# Substitutions in a nanobody against D-ribose pyranase

A glutamate projected from a helix of the target, D-ribose pyranase, and the starting nanobody met its negative charge with hydroxyl groups and a lysine. Every structure and binding outcome described here was predicted by computation, and none was measured.

Target sequence: MKKSGILNKEICNLIGSMGHTDLLVISDSGLPIASDRYRIDVSIVGGKPGVFDVLDPVLEELEVEKVIFSEEMKTVSPKCLEETLKHLPEGIEVEFVPHVKFKELTNTQSKGVIRTGEQIPYSSIILVGGVTY

Starting nanobody sequence: QVQLVESGGGLVQAGGSLRLSCGASGTISIFKIMGWYRQASGKQRELVASILRSGIEIYADSVKGRFTISRDNAKNTVYLQMNSLKPEDTAVYYCKAFRKTRGSRKDYWGQGTQVTVSS

Co-folded model of the target and the binder:
């Protein structure tokens, strides 16, 4: 069996498929996900797993150059935004877009979407793939 | 071993202004996030404002447009400029700093400074 790191085979597959500027989305439970996206649904019940339960292991294995949040997160969920920023690598670029654009990016450009049980409004995160070289 | 010291609290009439300061015993450049929380009597401590080392500012909706957070690395100080104060802004204001190192994430808290806004 795998000794450490991410055990979920679908998440491992998504991370291994990521190239420079590809989009990986970690979604709250409510984010609409188009039927043609690679959807990895890890939700069990509301709140479980949370976004950080997925984000932290993903950041250990994926080089990320930029993160994208919904602009609405700043006003509706500022505490969640502050907490999320604590989890990010130092110096990472942070971009805010209107939620309508966030949904457009997710559903037209993402390589995959990992759906969590998170219920905090606008807590979804787009990770933009970086390079290790 | 990091110590945060708040100052600038006090009594002010509604509509007035105060400037809170938070000084650190060491350089504030080591903190990824610094900010202010407040706790009114009988309520939970809540985020007021935060500023990242990168300059990104976060505000609670209740203070946006009235409060401004700023960071002065040369003076090792974070400021909260509070304008158009209301009685509901009455609380103990705490400075908070967050440091992330490889394998470690730690919050540091000041002792708090009282802000009282009279009607």
């Amino acid at each position: 069996m795998k000794k450490s790191g991410i055990l979920n085979k679908e998440i491992c597959n998504l991370i291994g498929s990521m190239g420079h500027t590809d989009l990986l989305v970690i979604s709250d439970s409510g984010l609409p996900i188009a039927s043609d996206r690679y959807r990895i649904d890890v939700s069990i019940v509301g709140g479980k797993p949370g976004v950080f339960d997925v984000l932290d292991p993903v950041l250990e294995e994926l080089e990320v150059e930029k993160v994208i949040f919904s602009e609405e997160m700043k006003t509706v969920s500022p505490k969640c935004l502050e907490e999320t920023l604590k989890h990010l690598p130092e110096g990472i670029e942070v971009e805010f877009v209107p939620h309508v654009k966030f949904k457009e990016l997710t559903n037209t450009q993402s390589k995959g979407v990992i759906r969590t049980g998170e219920q905090i409004p606008y807590s979804s995160i787009i990770l933009v793939g970086g390079v290790t070289y | 071993q990091v110590q945060l010291v708040e100052s600038g609290g006090g009594l002010v009439q509604a509509g007035g202004s105060l400037r809170l300061s938070c000084g650190a015993s060491g350089t504030i450049s080591i903190f990824k996030i610094m900010g202010w929380y407040r706790q009114a009597s009988g309520k939970q401590r809540e985020l007021v404002a935060s500023i990242l080392r990168s300059g990104i500012e976060i505000y609670a909706d209740s203070v946006k447009g009235r409060f401004t957070i700023s960071r002065d690395n040369a003076k090792n100080t974070v400021y909260l400029q509070m304008n158009s104060l209301k009685p509901e802004d009455t609380a103990v204001y705490y400075c908070k700093a967050f440091r992330k190192t490889r394998g470690s994430r730690k919050d540091y808290w000041g002792q708090g400074t009282q802000v009282t806004v009279s009607s």

With residues numbered sequentially along each chain, rather than by an antibody scheme, that glutamate was target E82. It formed hydrogen bonds with binder Y37 and S50 and a salt bridge with binder K96. A helical turn away, target L85 lay against binder I33, L52 and I58, while target K86 lay against binder I33 and F98 and paired with binder D107. Each candidate below was compared with the baseline, meaning the best design up to that point.

## L52→T

L52→T in CDR2 versus the starting baseline: the predicted binding advantage went to the candidate. The leucine had rested against target L85, whereas the shorter threonine only grazed it. Reduced contact did not explain the gain, though a compact, branched side chain may have suited the loop better. T52 was carried forward.

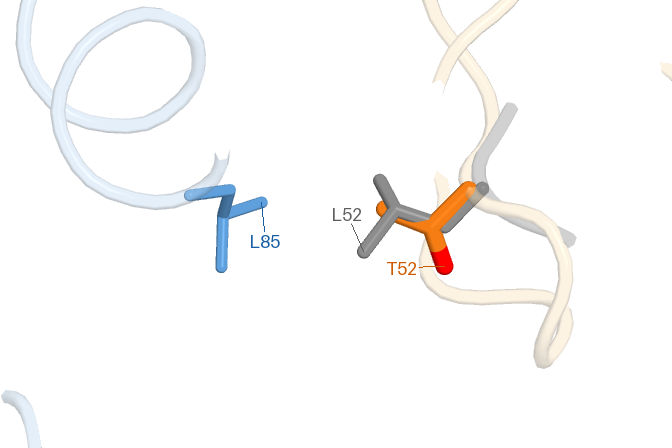
L52→T beside target L85, with the old side chain in gray, the new one in orange and the target residue in blue. Only one of the repeated predictions is pictured each time, with dashes for its possible hydrogen bonds; the text counts only contacts that most of the models share.

## Y59→S

The predicted affinity of the Y59→S candidate sank below the baseline's. Tyrosine and serine at this CDR2 position both merely brushed target K74 and P78, so the contacts offered no explanation. Perhaps the aromatic ring helped support the nanobody's own structure. Y59 stayed.

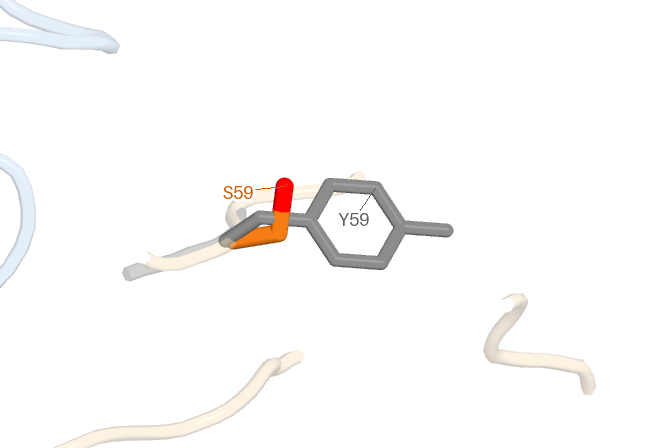
Y59→S, with no target residue near enough to be drawn.

## I58→W and Y59→D

When I58→W and Y59→D were introduced together into CDR2, modelled binding was greatly weakened. Binder I58 had nestled against target P78, L81 and E82. Tryptophan kept those neighbours, reached target K74 and L85 too, and formed a hydrogen bond with the backbone of target P78. The aspartate made no lasting contact with the target. Elsewhere, binder K32 lost its packing and backbone hydrogen bond with target K86, and binder I33 came away from target L85.

The bulky ring may have gained its contacts at its neighbours' expense, but replacing Y59 had already proved costly alone, so neither substitution could be singled out. Both were dropped.

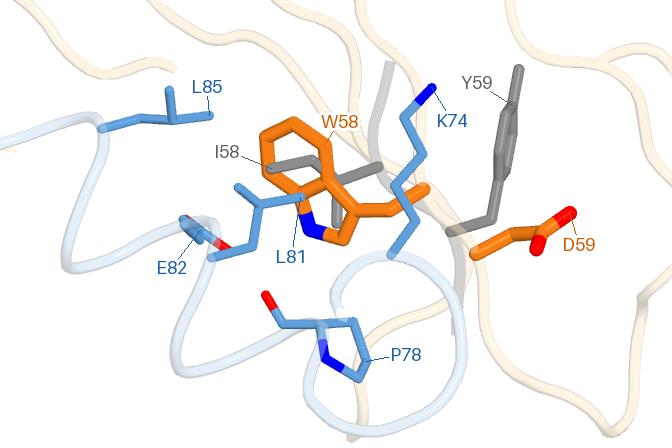
I58→W and Y59→D with target K74, P78, L81, E82 and L85.

## I33→F and T52→V

With I33→F in CDR1 and T52→V in CDR2, the nanobody was expected to bind far less well than the baseline. Binder I33 had lain across target E82, L85 and K86, with T52 just skimming L85. The candidate could not be placed reliably on the target, leaving no new contacts to interpret. Valine is about the size of threonine, which made crowding by phenylalanine a plausible but unisolated cause. Neither substitution was kept.

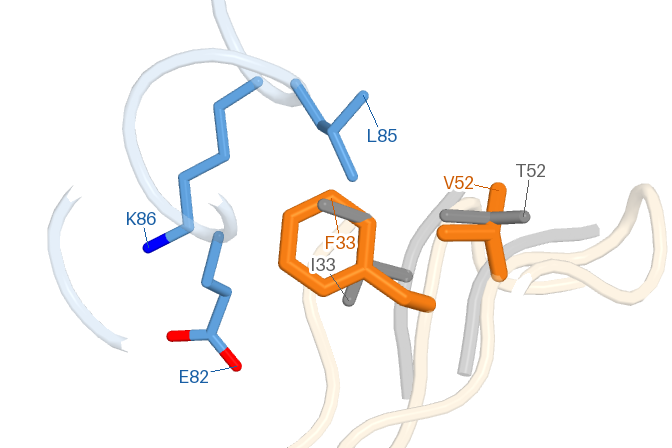
I33→F and T52→V with target E82, L85 and K86.

## F98→L

In brief, the binding prediction for F98→L was much worse. In the baseline, this CDR3 phenylalanine leaned on target K86, but with leucine no dependable binding arrangement emerged. An aromatic ring offers a broad, flat face to a lysine's long side chain, and being hydrophobic was apparently not enough to replace it. F98 remained.

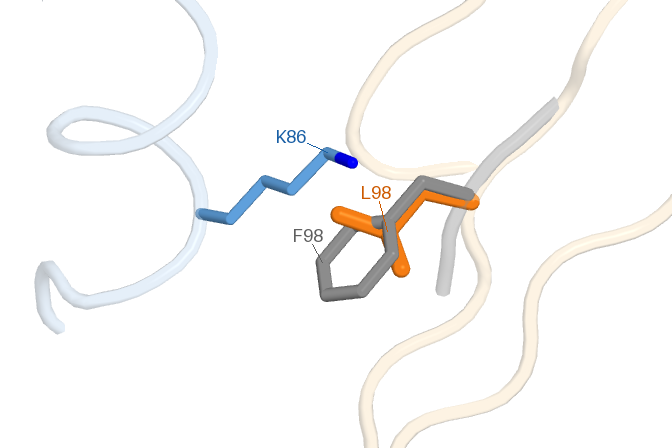
F98→L near target K86, with the candidate overlaid on the baseline's pose.

## R53→K and I56→L

Between the baseline and the CDR2 pair R53→K and I56→L, computed binding favored the candidate. Lysine preserved the salt bridge that arginine had made with target E90. At binder position 56, isoleucine had touched target V94 and F96, whereas leucine touched L85 and F96. Binder K32 gave up its packing and backbone hydrogen bond with target K86.

Both substitutions conserved the chemistry while changing the shape. Leucine may have fitted the hydrophobic patch better, or lysine may have suited the charge pair, but neither was tested alone. Both entered the baseline.

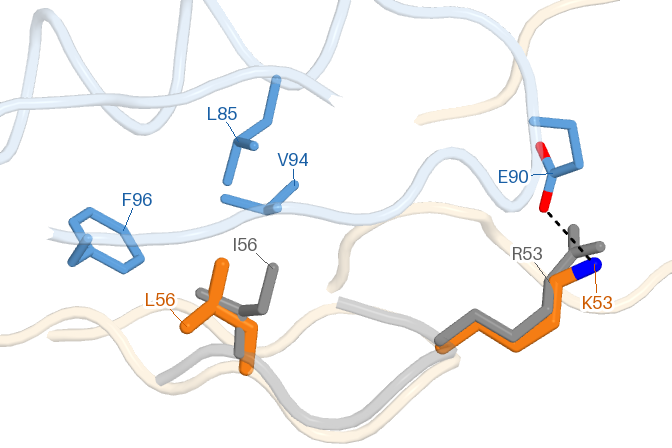
R53→K and I56→L with target L85, E90, V94 and F96.

## K100→R

The K100→R candidate's predicted affinity stayed about level with the baseline's. The CDR3 lysine had made only glancing contact with target K86 and H87, while arginine formed hydrogen bonds with the backbone of target H87 and L88. Such bonds replace ones to water and restrain a flexible side chain, which may have cancelled their benefit. The baseline kept K100.

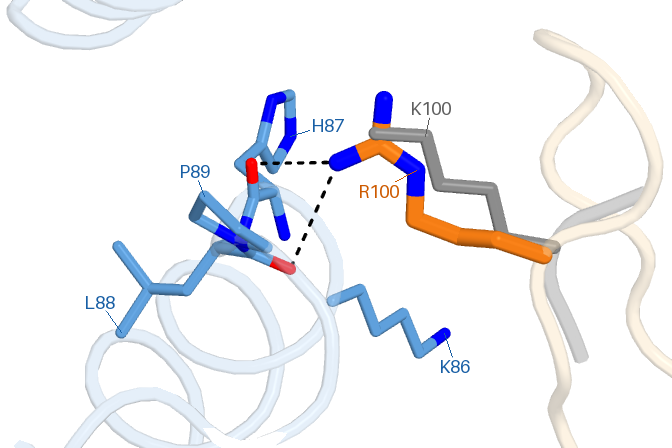
K100→R with target K86, H87, L88 and P89.

## T52→N

Introducing T52→N into the baseline sharply weakened predicted binding. Threonine's faint touch on target L85 gave way to no persistent contact at all. Meanwhile binder K32 regained its packing and backbone hydrogen bond with target K86, and binder L56 reached target V94.

These contacts did not account for so large a loss. Since threonine had outperformed both the larger, oily leucine and the polar asparagine, its particular shape may have mattered to CDR2. T52 was retained.

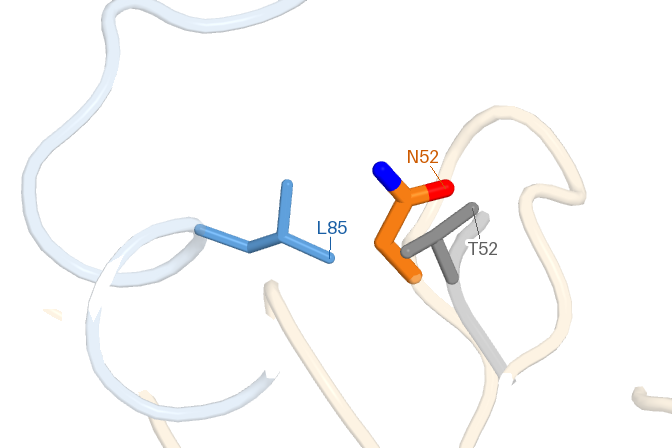
T52→N beside target L85.

## R105→M

With R105→M in CDR3, the nanobody was predicted to rank above the baseline as a binder. Arginine had formed a salt bridge with target D56 and rested on target H87. Methionine surrendered the bridge but lay against both target K86 and H87.

An exposed salt bridge can be worth little, and a flexible, uncharged chain may have covered these residues without bringing positive charge near the target's lysine. M105 was carried forward.

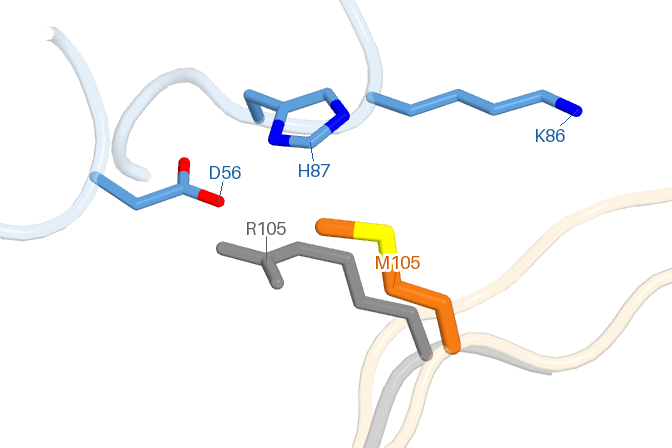
R105→M with target D56, K86 and H87.

## I33→H

The computed verdict on I33→H was much worse binding. Histidine still met target L85 and K86 but lost the isoleucine's contact with target E82, and binder Y37 also stopped packing against that glutamate. Together with the earlier candidate containing phenylalanine, this suggested that a branched aliphatic side chain fitted this CDR1 position better than a ring. I33 stayed.

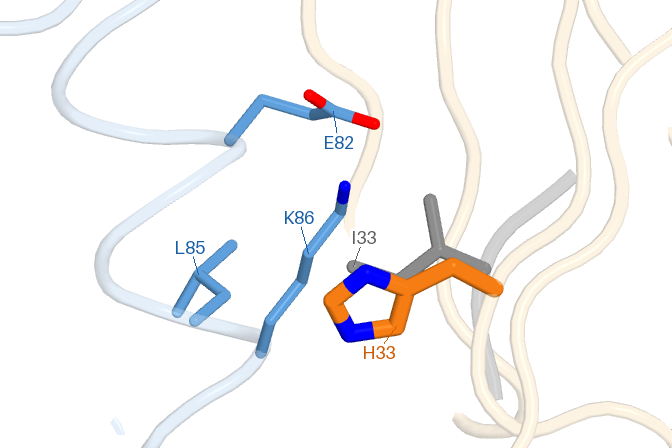
I33→H with target E82, L85 and K86.

## S50→L

S50→L versus the baseline: a large predicted binding advantage went to the baseline. The CDR2 serine had sat against target E82 and formed a hydrogen bond with it. Leucine scarcely reached target E82 or L85, and the nanobody shifted on the target.

Binder K32 gained packing against target K86 and a salt bridge with target E90, and a backbone hydrogen bond linked binder K53 to E90. However, K32 lost its bond to the backbone of target L85, binder I33 left target E82, and binder L47 left target P78. Replacing a small hydroxyl with hydrophobic bulk probably unseated the binder from the helix. S50 was kept.

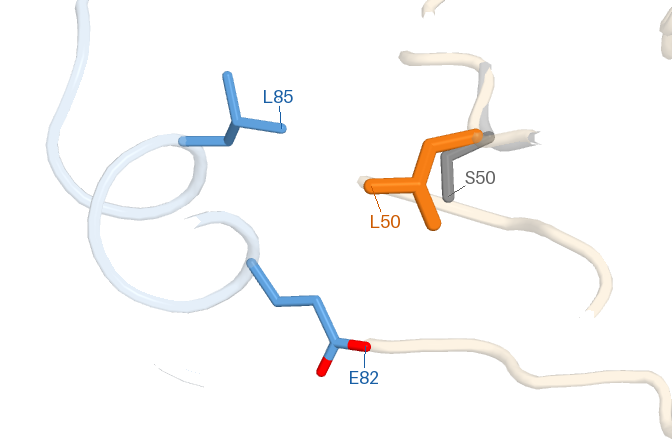
S50→L with target E82 and L85, the earlier binder being overlaid on the new pose.

## F98→D and M105→H

The modelled affinity of the candidate carrying F98→D and M105→H fell far below the baseline's. Aspartate still lay against target K86, and binder K32 gained contact there too. Histidine only brushed K86 and lacked methionine's contact with target H87.

An acid beside a lysine might look attractive, yet no new salt bridge appeared. The loss of nonpolar cover from CDR3 was a likely cause, although the two substitutions' shares could not be separated. Both were discarded.

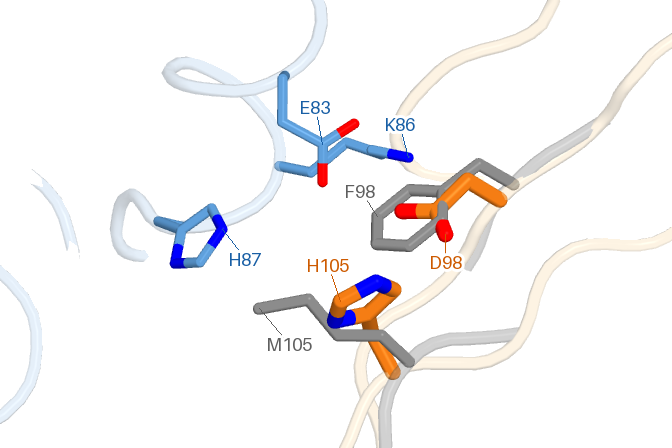
F98→D and M105→H with target E83, K86 and H87.

## K96→H

When K96→H was introduced into CDR3, predicted binding was left essentially unchanged. The lysine had formed a salt bridge with target E82 but also sat near the like charge of target K86. Histidine hardly engaged either. Binder K32 gained contact with target E90, while binder M105 lost contact with K86. Removing an attraction and a repulsion together may have balanced out, and K96 remained in the baseline.

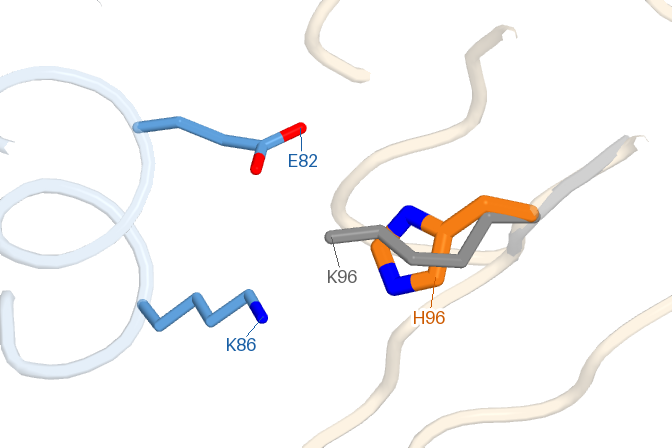
K96→H with target E82 and K86.

## D107→H

With D107→H, the nanobody was expected to rank below the baseline as a binder. The CDR3 aspartate's salt bridge with target K86 became a hydrogen bond. Binder K96 also lost its bridge with target E82, and binder M105 slipped off K86. A largely neutral histidine seemed a poorer partner for the lysine, so D107 stayed.

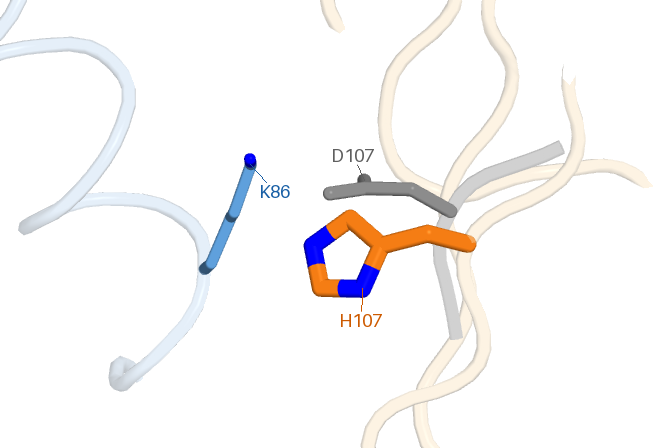
D107→H beside target K86.

## D107→N

In a word, predicted binding with D107→N was worse. Asparagine likewise replaced the salt bridge to target K86 with a hydrogen bond, and binder M105 again lost its hold on that lysine. Because asparagine is nearly the same size as aspartate, this comparison pointed more directly to the missing charge. The substitution was not adopted.

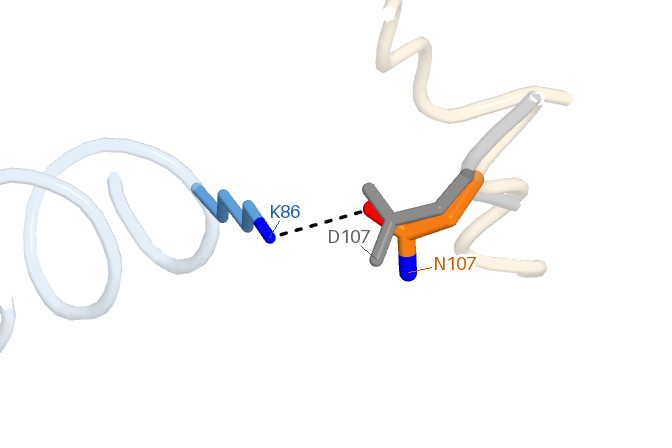
D107→N beside target K86.

## The resulting design

The best design overall combined L52→T, R53→K, I56→L and R105→M. It was predicted to bind far better than the starting nanobody, and its interface was modelled with confidence.

Final nanobody sequence: QVQLVESGGGLVQAGGSLRLSCGASGTISIFKIMGWYRQASGKQRELVASITKSGLEIYADSVKGRFTISRDNAKNTVYLQMNSLKPEDTAVYYCKAFRKTRGSMKDYWGQGTQVTVSS

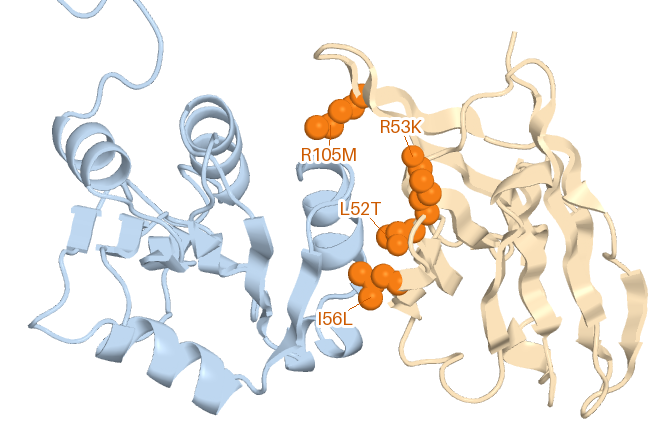
The whole final complex, with the target in pale blue, the binder in pale orange and the side chains that differ from the start as orange spheres.

## What the predictions favored

The interface centred on the target helix bearing E82, L85 and K86. Around E82, the predictions favored a small hydrogen-bond donor at binder position 50 and a branched aliphatic residue at 33, alongside framework Y37, which was never varied. Around K86, they favored an aromatic ring at binder position 98, a negative charge at 107 and a flexible nonpolar chain at 105, which also covered target H87.

On the flanks, binder L47, I58 and L56 supplied aliphatic contact with the target surface around P78, L81, L85 and F96. Binder K53 offered a positive charge to target E90, and binder K32 bonded to the target backbone. Threonine at binder position 52 and tyrosine at 59 were preferred despite little direct contact, whereas positions 96 and 100 tolerated the replacements tried.

The predictions argued against bulk at binder position 50, rings at 33, asparagine at 52, removing the ring at 59 or 98, and neutralizing 107. They favored preserving the fit around target E82 and K86 over simply adding contacts.